The starting design is a helical minibinder of 75 residues, set against a GntR family transcriptional regulator from a Cloacimonadota bacterium.

Target sequence: MKFNDNIPIYLQIKEEIENAIITSSLKEEEAIPSIRTLAQQYRLNPQTVSNAISELLNQGVLFKKRGIGMFVEKGAQTRLTKAKRKKFLEIDLQACIEKSKSLGLTKTELIKTIEANYPVGGE

Starting binder: SELEAIIDALERASTPEEMAEALRRLRRYVRRHGNGERVLGILDMVVVKKPELLDDPEVQAIYDEAFEAAEREAQ

Predicted complex (target, then binder):
Amino acid sequence: MKFNDNIPIYLQIKEEIENAIITSSLKEEEAIPSIRTLAQQYRLNPQTVSNAISELLNQGVLFKKRGIGMFVEKGAQTRLTKAKRKKFLEIDLQACIEKSKSLGLTKTELIKTIEANYPVGGE
Amino acid sequence: SELEAIIDALERASTPEEMAEALRRLRRYVRRHGNGERVLGILDMVVVKKPELLDDPEVQAIYDEAFEAAEREAQ
Repeated sequence: MKFNDNIPIYLQIKEEIENAIITSSLKEEEAIPSIRTLAQQYRLNPQTVSNAISELLNQGVLFKKRGIGMFVEKGAQTRLTKAKRKKFLEIDLQACIEKSKSLGLTKTELIKTIEANYPVGGE
Repeated sequence: SELEAIIDALERASTPEEMAEALRRLRRYVRRHGNGERVLGILDMVVVKKPELLDDPEVQAIYDEAFEAAEREAQ
């Protein structure tokens, strides 16, 4: 039987695991929880979790230890952070800039707002 | 060891019958010895390679029994 495999749900669990690695809730070279445990934590069917883990293995974010389980690859935190920074700059920030231009905001006004929101030490 | 032989059998299984026998051996192992966390990890490795096995009632039962064993062993 094939589960209702919704790409957003499958990608949601993949992103949750990635975020746990980025925030060090899952540490590099640590075992991840079992498929059963993750499925219960996120209230998802195990097939969706297995698909997310398979993709993370293919991307080199996770690695296998034979007869033991899946582990977070060394350097995964840095690589994932780099990828998310790239996506933010190229997609999310670009969308905000286009909206700002349509509202008539100037480059100077945007820079001023950015500067005002960065804390002491960034000035 | 008995567990290493079971892991080898799971990896070598090339027919559904061979896989079913290896899974039955794994199920008997967890019933006799517990070691639930290790059995969960072994099953995860098998399932990632052959995801259709998640629909197999025997695989589902081994997951349940290994999870229960791991819960008891963690206390």

The binder's first helix meets the target loop carrying R66 and G67. Its third helix runs from that loop across the target's S34, I35 and M70, its fourth rests on P46 and Q47, and its fifth lies against R36. All structures and outcomes here are computed, not measured in experiments.

Each mutant is compared with the parent, the best design so far. Changes are always in the binder, and the residues they touch are the target's.

Binder R38, in the third helix, lies against G67 and hydrogen bonds to its backbone. Does R38M sacrifice binding strength?

Prediction: Yes, a great deal. The mutant has no reliable docked position. Methionine cannot donate a side-chain hydrogen bond, which may be what this exposed backbone needs.

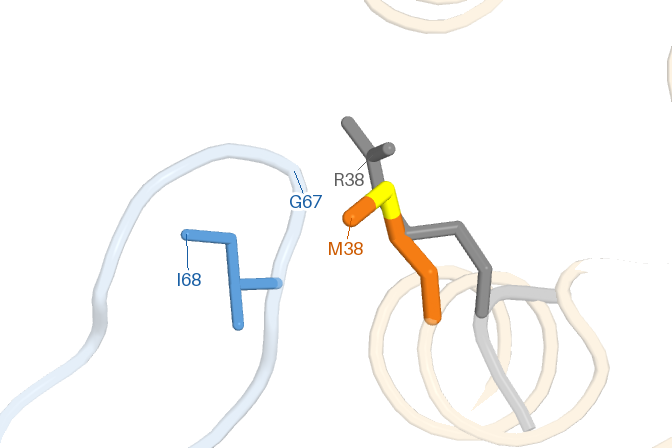
R38M beside target G67 and I68, with the old side chain gray, the new one orange and target residues blue. These views use one predicted model apiece and draw its polar contacts as dashes; the description keeps to bonds found in a majority of the models.

Binder E11 leans on R66 and forms a salt bridge with it, while L54 rests on P46 and Q47. What do E11K and L54F together mean for target engagement?

Prediction: Probably far weaker engagement, with no convincing pose. Charge repulsion at R66 and crowding near P46 are both plausible, but the pair cannot separate them.

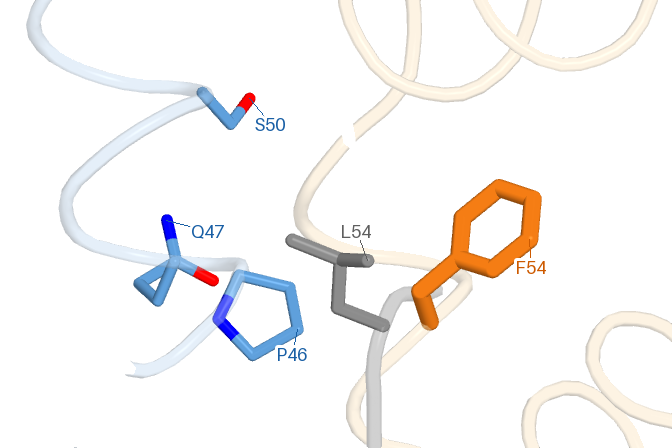
L54F near target P46, Q47 and S50, overlaid on the parent's pose.

Binder I7 sits against R66 and G67, and D55, in the fourth helix, has no lasting contact. With I7E and D55W, is binding tightened or loosened?

Prediction: Greatly loosened, by the look of it. The complex no longer settles into a clear arrangement. Losing a nonpolar contact with the loop could be responsible, as could adding a bulky tryptophan.

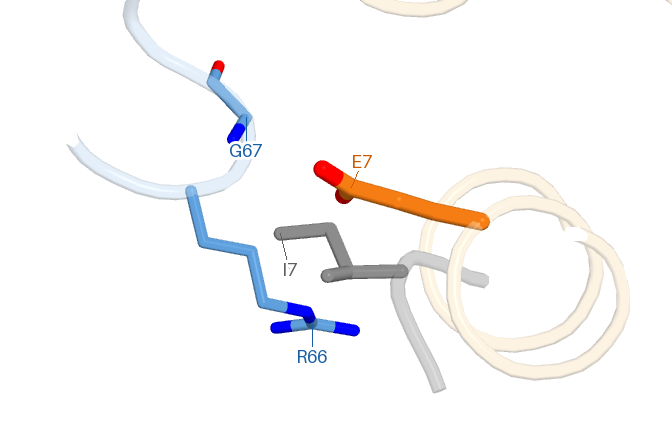
I7E beside target R66 and G67.

Is E11K alone, replacing that acidic partner of R66, likely to harm binding?

Prediction: Yes, likely very harmful. This change is enough to leave the docking uncertain, presumably because it turns an attraction into a meeting of positive charges.

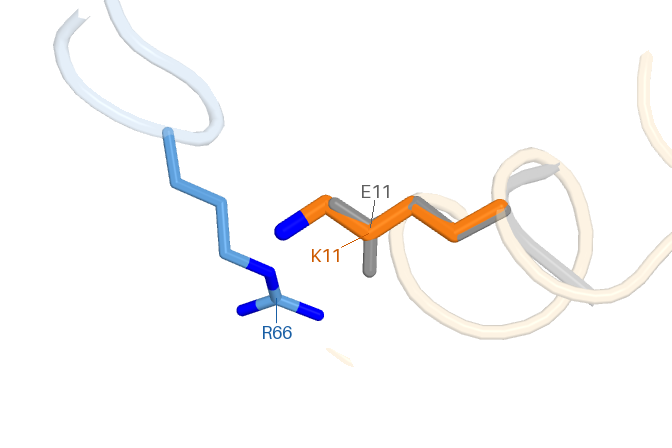
E11K beside target R66, overlaid on the parent's pose.

How does R38Q, at the residue that touches and hydrogen bonds to G67, compare with the parent?

Prediction: It probably underperforms. Glutamine keeps the backbone hydrogen bond but loses the packing against G67. It fares less badly than methionine, suggesting that both the bond and arginine's reach contribute.

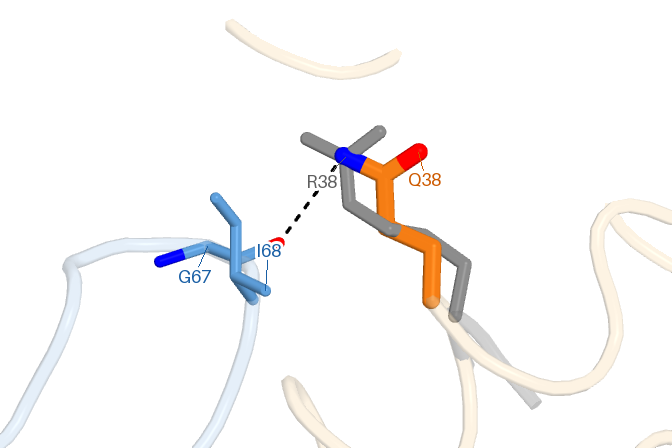
R38Q beside target G67 and I68.

Binder D44, in the third helix, nestles against S34, I35 and M70 and hydrogen bonds to the I35 backbone. Should we expect D44E to boost binding?

Prediction: No, expect a steep decline. No dependable pose emerges. The charge is unchanged, so the extra methylene probably pushes the carboxylate past the spot where it can meet the backbone.

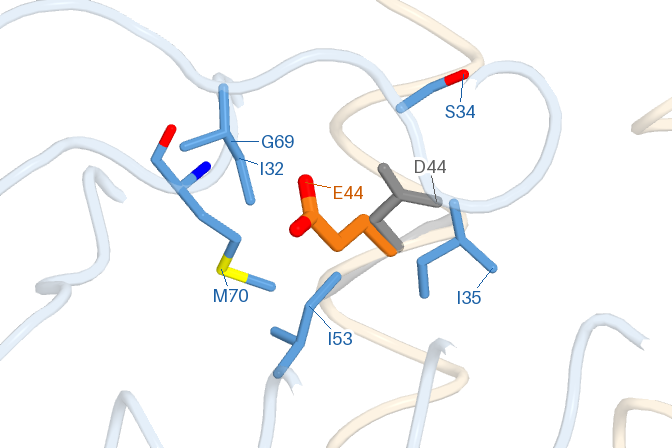
D44E near target S34, I35 and M70, overlaid on the parent's pose.

Binder D8 forms a salt bridge with R66, and I42 touches G67. Do D8E and I42F sacrifice binding strength?

Prediction: Yes, heavily, and the binder's placement becomes doubtful. Both side chains grow, which this loop may have no room for, though neither change can be blamed individually.

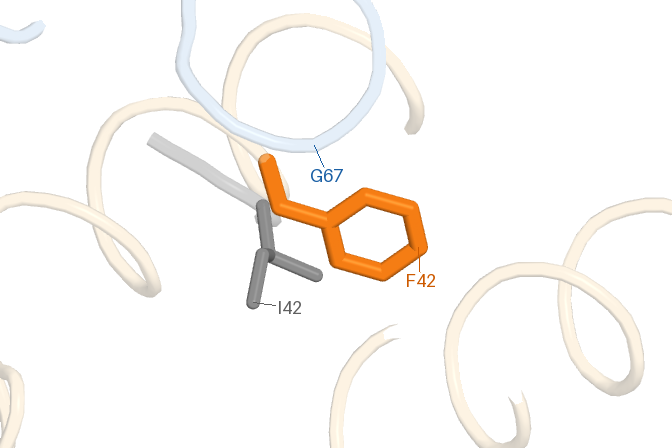
I42F beside target G67.

Binder E11 pairs with R66, and D64, in the fifth helix, pairs with R36. What is the consequence of E11Q with D64E?

Prediction: Probably much weaker engagement. The mutant finds no clear seat on the target. Removing the charge at position 11 would fit the E11K result, but lengthening the acid at 64 could also matter.

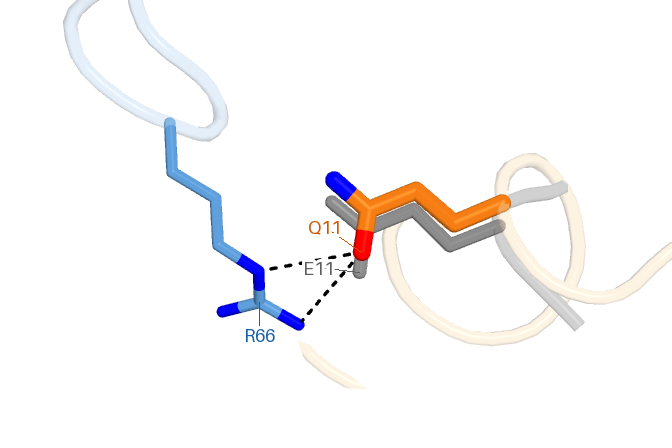
E11Q beside target R66.

Binder L54 rests on P46 and Q47, and Y63, in the fifth helix, lies against R36. With L54M and Y63L, is binding tightened or loosened?

Prediction: Seemingly neither. M54 keeps P46 but lets go of Q47, and L63 only grazes R36. Either both changes are tolerated or their effects cancel.

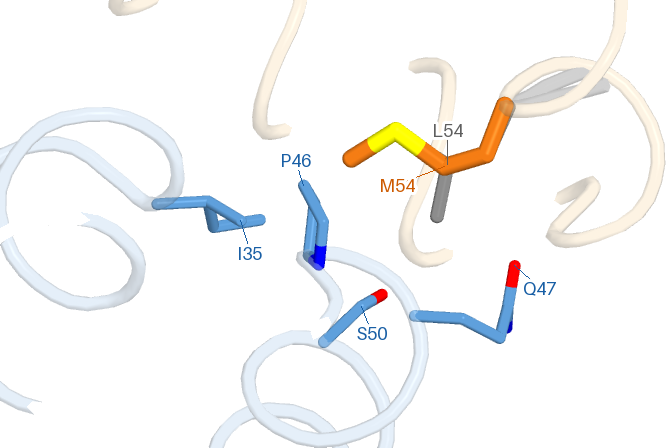
L54M near target I35, P46, Q47 and S50.

Are L54H and D64Q, replacing the leucine on P46 and Q47 and the acid paired with R36, likely to harm binding?

Prediction: Yes, likely harmful, with no trustworthy pose. Histidine brings a polar ring to a packing site and glutamine cannot form a salt bridge, so either could explain it.

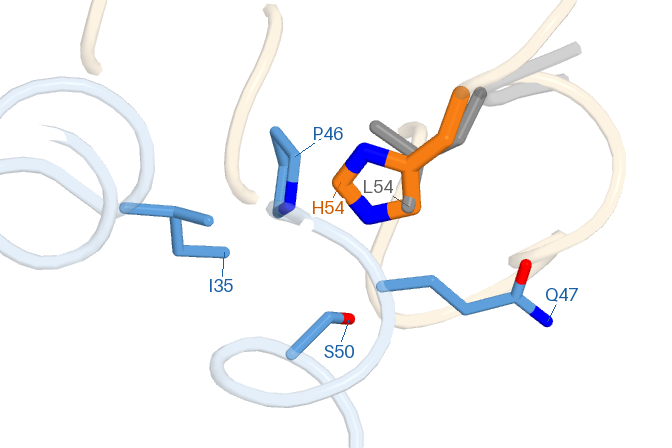
L54H near target I35, P46, Q47 and S50.

Binder V48, in the third helix, only brushes I35, S50, I53, S54, L57 and M70. How does V48I compare with the parent?

Prediction: It probably outperforms it. Isoleucine packs properly against I35, S50, I53, L57 and M70, its extra carbon apparently filling a largely hydrophobic pocket. This mutant becomes the parent.

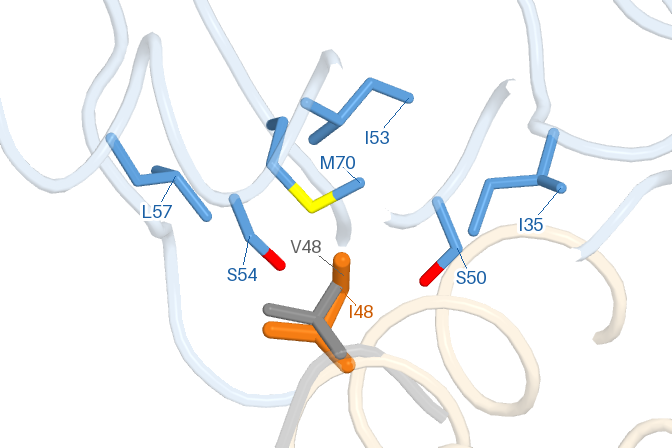
V48I among target I35, S50, I53, S54, L57 and M70.

Binder D8 has its salt bridge to R66, and V47 makes glancing contact with I35 and S50. Should we expect D8N with V47L to boost binding?

Prediction: No, expect a large decline. N8 retains only a hydrogen bond to R66, while L47 presses on I35. Elsewhere, binder E4 pairs with R66, I48 gains a backbone hydrogen bond with S50 and P51 meets P46, but L40 leaves S34 and L54 leaves Q47. The binder seems to shift, and either change could be the cause.

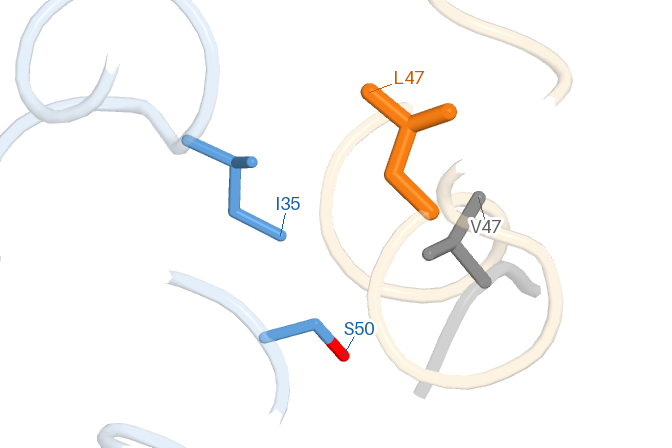
V47L beside target I35 and S50.

Does L54F on its own, at the leucine resting on P46 and Q47, sacrifice binding strength?

Prediction: Yes, a lot of it. The docking becomes unreliable, perhaps because a rigid ring cannot fit where leucine, and apparently flexible methionine, can.

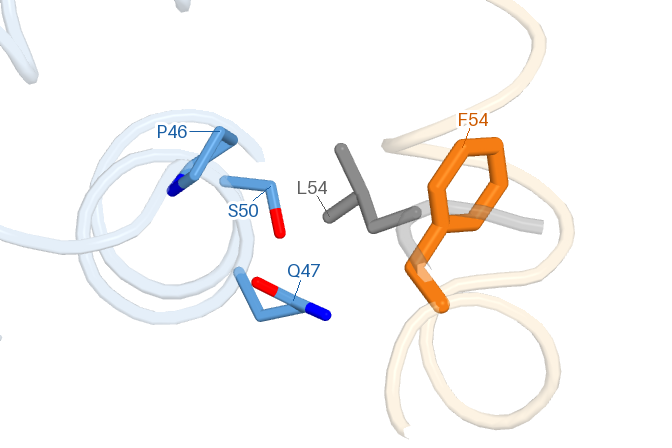
L54F near target P46, Q47 and S50.

Binder Y63 lies against R36. What does Y63L alone do to target engagement?

Prediction: Probably stronger engagement. Leucine makes only light contact with R36, so the contacts do not explain the gain. The earlier neutral result included L54M and lacked V48I, and either difference might matter. Y63L joins V48I in the parent.

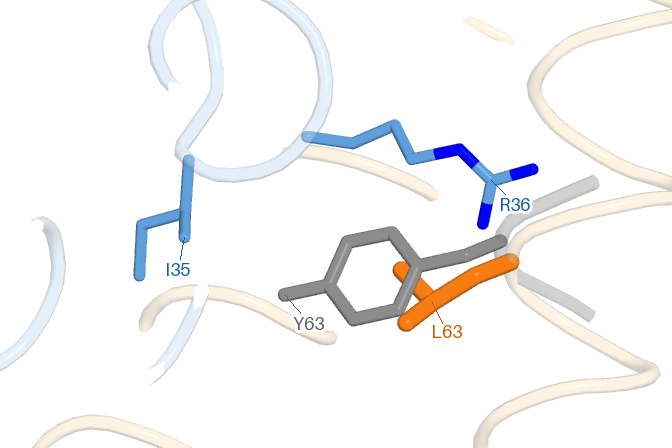
Y63L beside target I35 and R36.

In this updated parent, L54 still sits on P46 and Q47. With L54F, is binding tightened or loosened?

Prediction: Sharply loosened, by the look of it. Again there is no credible pose, which suggests a local problem with the ring that Y63L cannot offset.

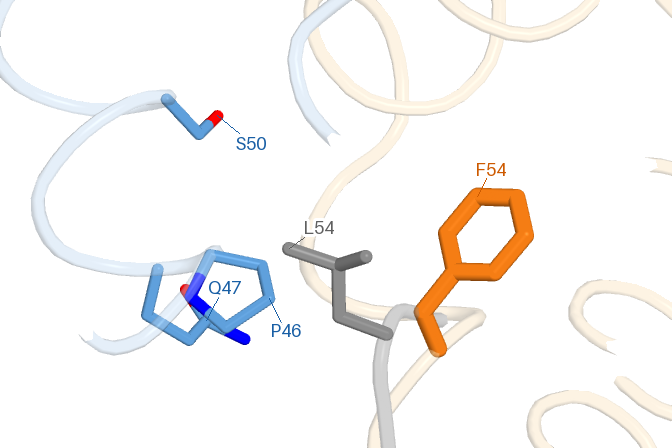
L54F near target P46, Q47 and S50, overlaid on the parent's pose.

Binder L40, in the third helix, rests on S34, and L63 skims R36. Are L40T and L63W likely to harm binding?

Prediction: Yes, likely very harmful. The shorter threonine hardly reaches S34, while tryptophan does pack against R36. Lost contact at 40 or excess bulk at 63 may be at fault; more contact with R36 is evidently no guarantee of a better design.

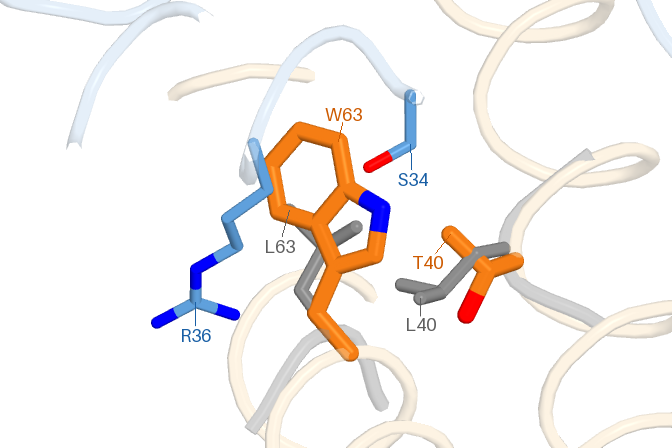
L40T and L63W beside target S34 and R36.

Binder E11 pairs with R66, and I48 fills the pocket around I53, L57 and M70. How does E11P with I48K compare with the parent?

Prediction: It probably underperforms by a wide margin, and its position on the target is unresolved. Proline removes a salt bridge and tends to disrupt helices, while lysine brings charge into a greasy pocket. Either might suffice.

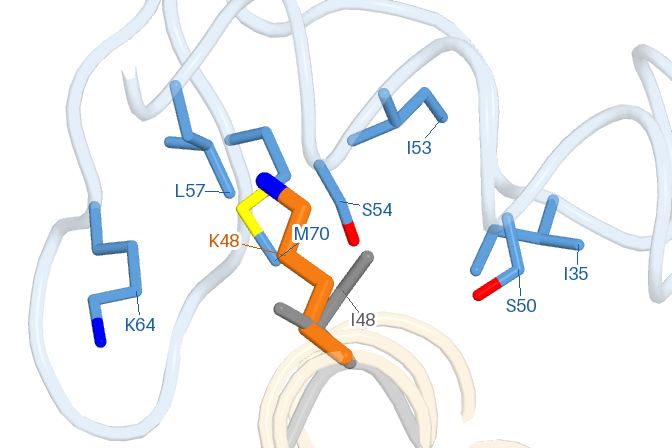
I48K near target I35, I53, L57 and M70, overlaid on the parent's pose.

Binder M45, in the third helix, stretches across K64, R66, G69 and M70. Should we expect M45I to boost binding?

Prediction: No, expect a major decline. Isoleucine keeps only G69. Binder V47 gains contact with I35 and E71 pairs with R36, but L40 and L54 lose their packing. The shorter, branched side chain probably cannot lie along this surface, and the binder shifts.

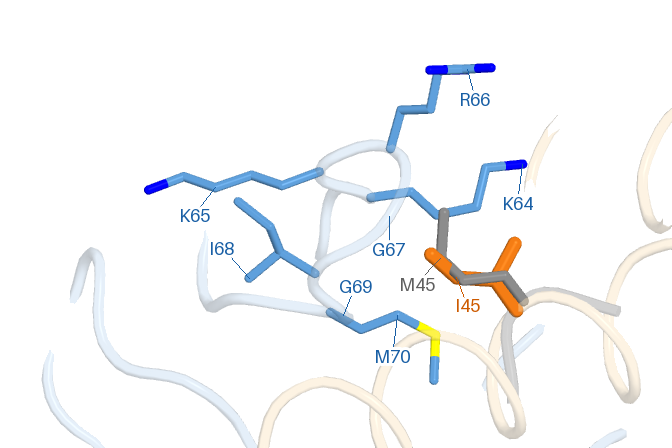
M45I beside target K64, R66, G69 and M70.

Binder A20, in the second helix, and K49, in the third, have no persistent contact with the target. Do A20K and K49D sacrifice binding strength?

Prediction: No, strength improves. D49 forms a salt bridge with target K64, while K20 stays clear of the interface. Binder I48 also gains S54 and loses I35. Swapping a positive charge for a negative one near K64 is the likeliest explanation, though neither change is tested alone. Both are kept.

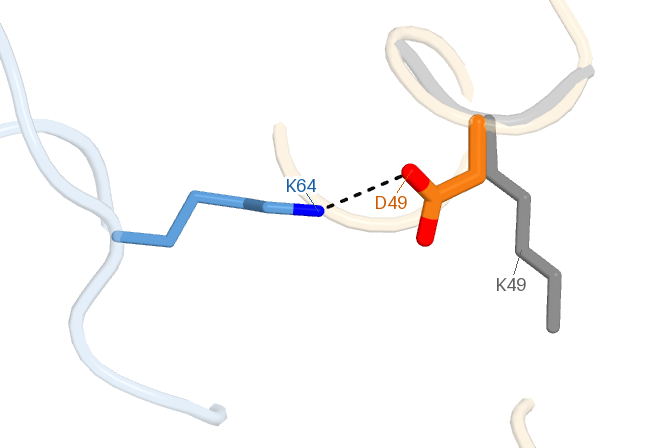
K49D beside target K64.

The best design overall carries A20K, V48I, K49D and Y63L. It is predicted to bind far better than the start, and its modelled interface is a confident one.

Final binder: SELEAIIDALERASTPEEMKEALRRLRRYVRRHGNGERVLGILDMVVIDKPELLDDPEVQAILDEAFEAAEREAQ

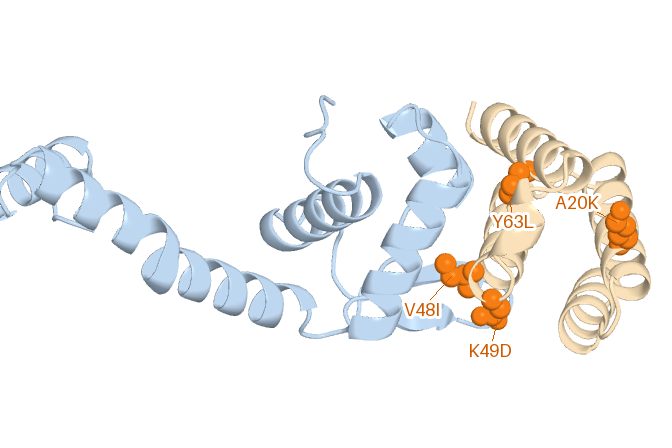
The final complex, with the target pale blue, the binder pale orange and side chains that differ from the start as orange spheres.

The predictions favor a binder that surrounds a snug hydrophobic contact with well-placed acids. At the center, isoleucine at binder position 48 suits the pocket lined by target I53, L57 and M70, and methionine at 45 spans the neighboring strands. Backbone hydrogen bonds call for a short aspartate at 44, facing I35, and a long arginine at 38, facing G67.

Around these, the target's basic residues are met in the final model by binder E4, D8 and E11 at R66, D49 at K64 and D64 at R36. The evidence is most direct for E11, since the other acids are changed only in pairs or not at all. Leucine is favored at 54, against P46 and Q47, and is preferred to tyrosine at 63.

The predictions argue against a positive charge at 11, phenylalanine at 54, isoleucine at 45, a longer acid at 44, and methionine or glutamine at 38. Even a single added carbon can help or hurt here, apparently depending on whether the target leaves room for it.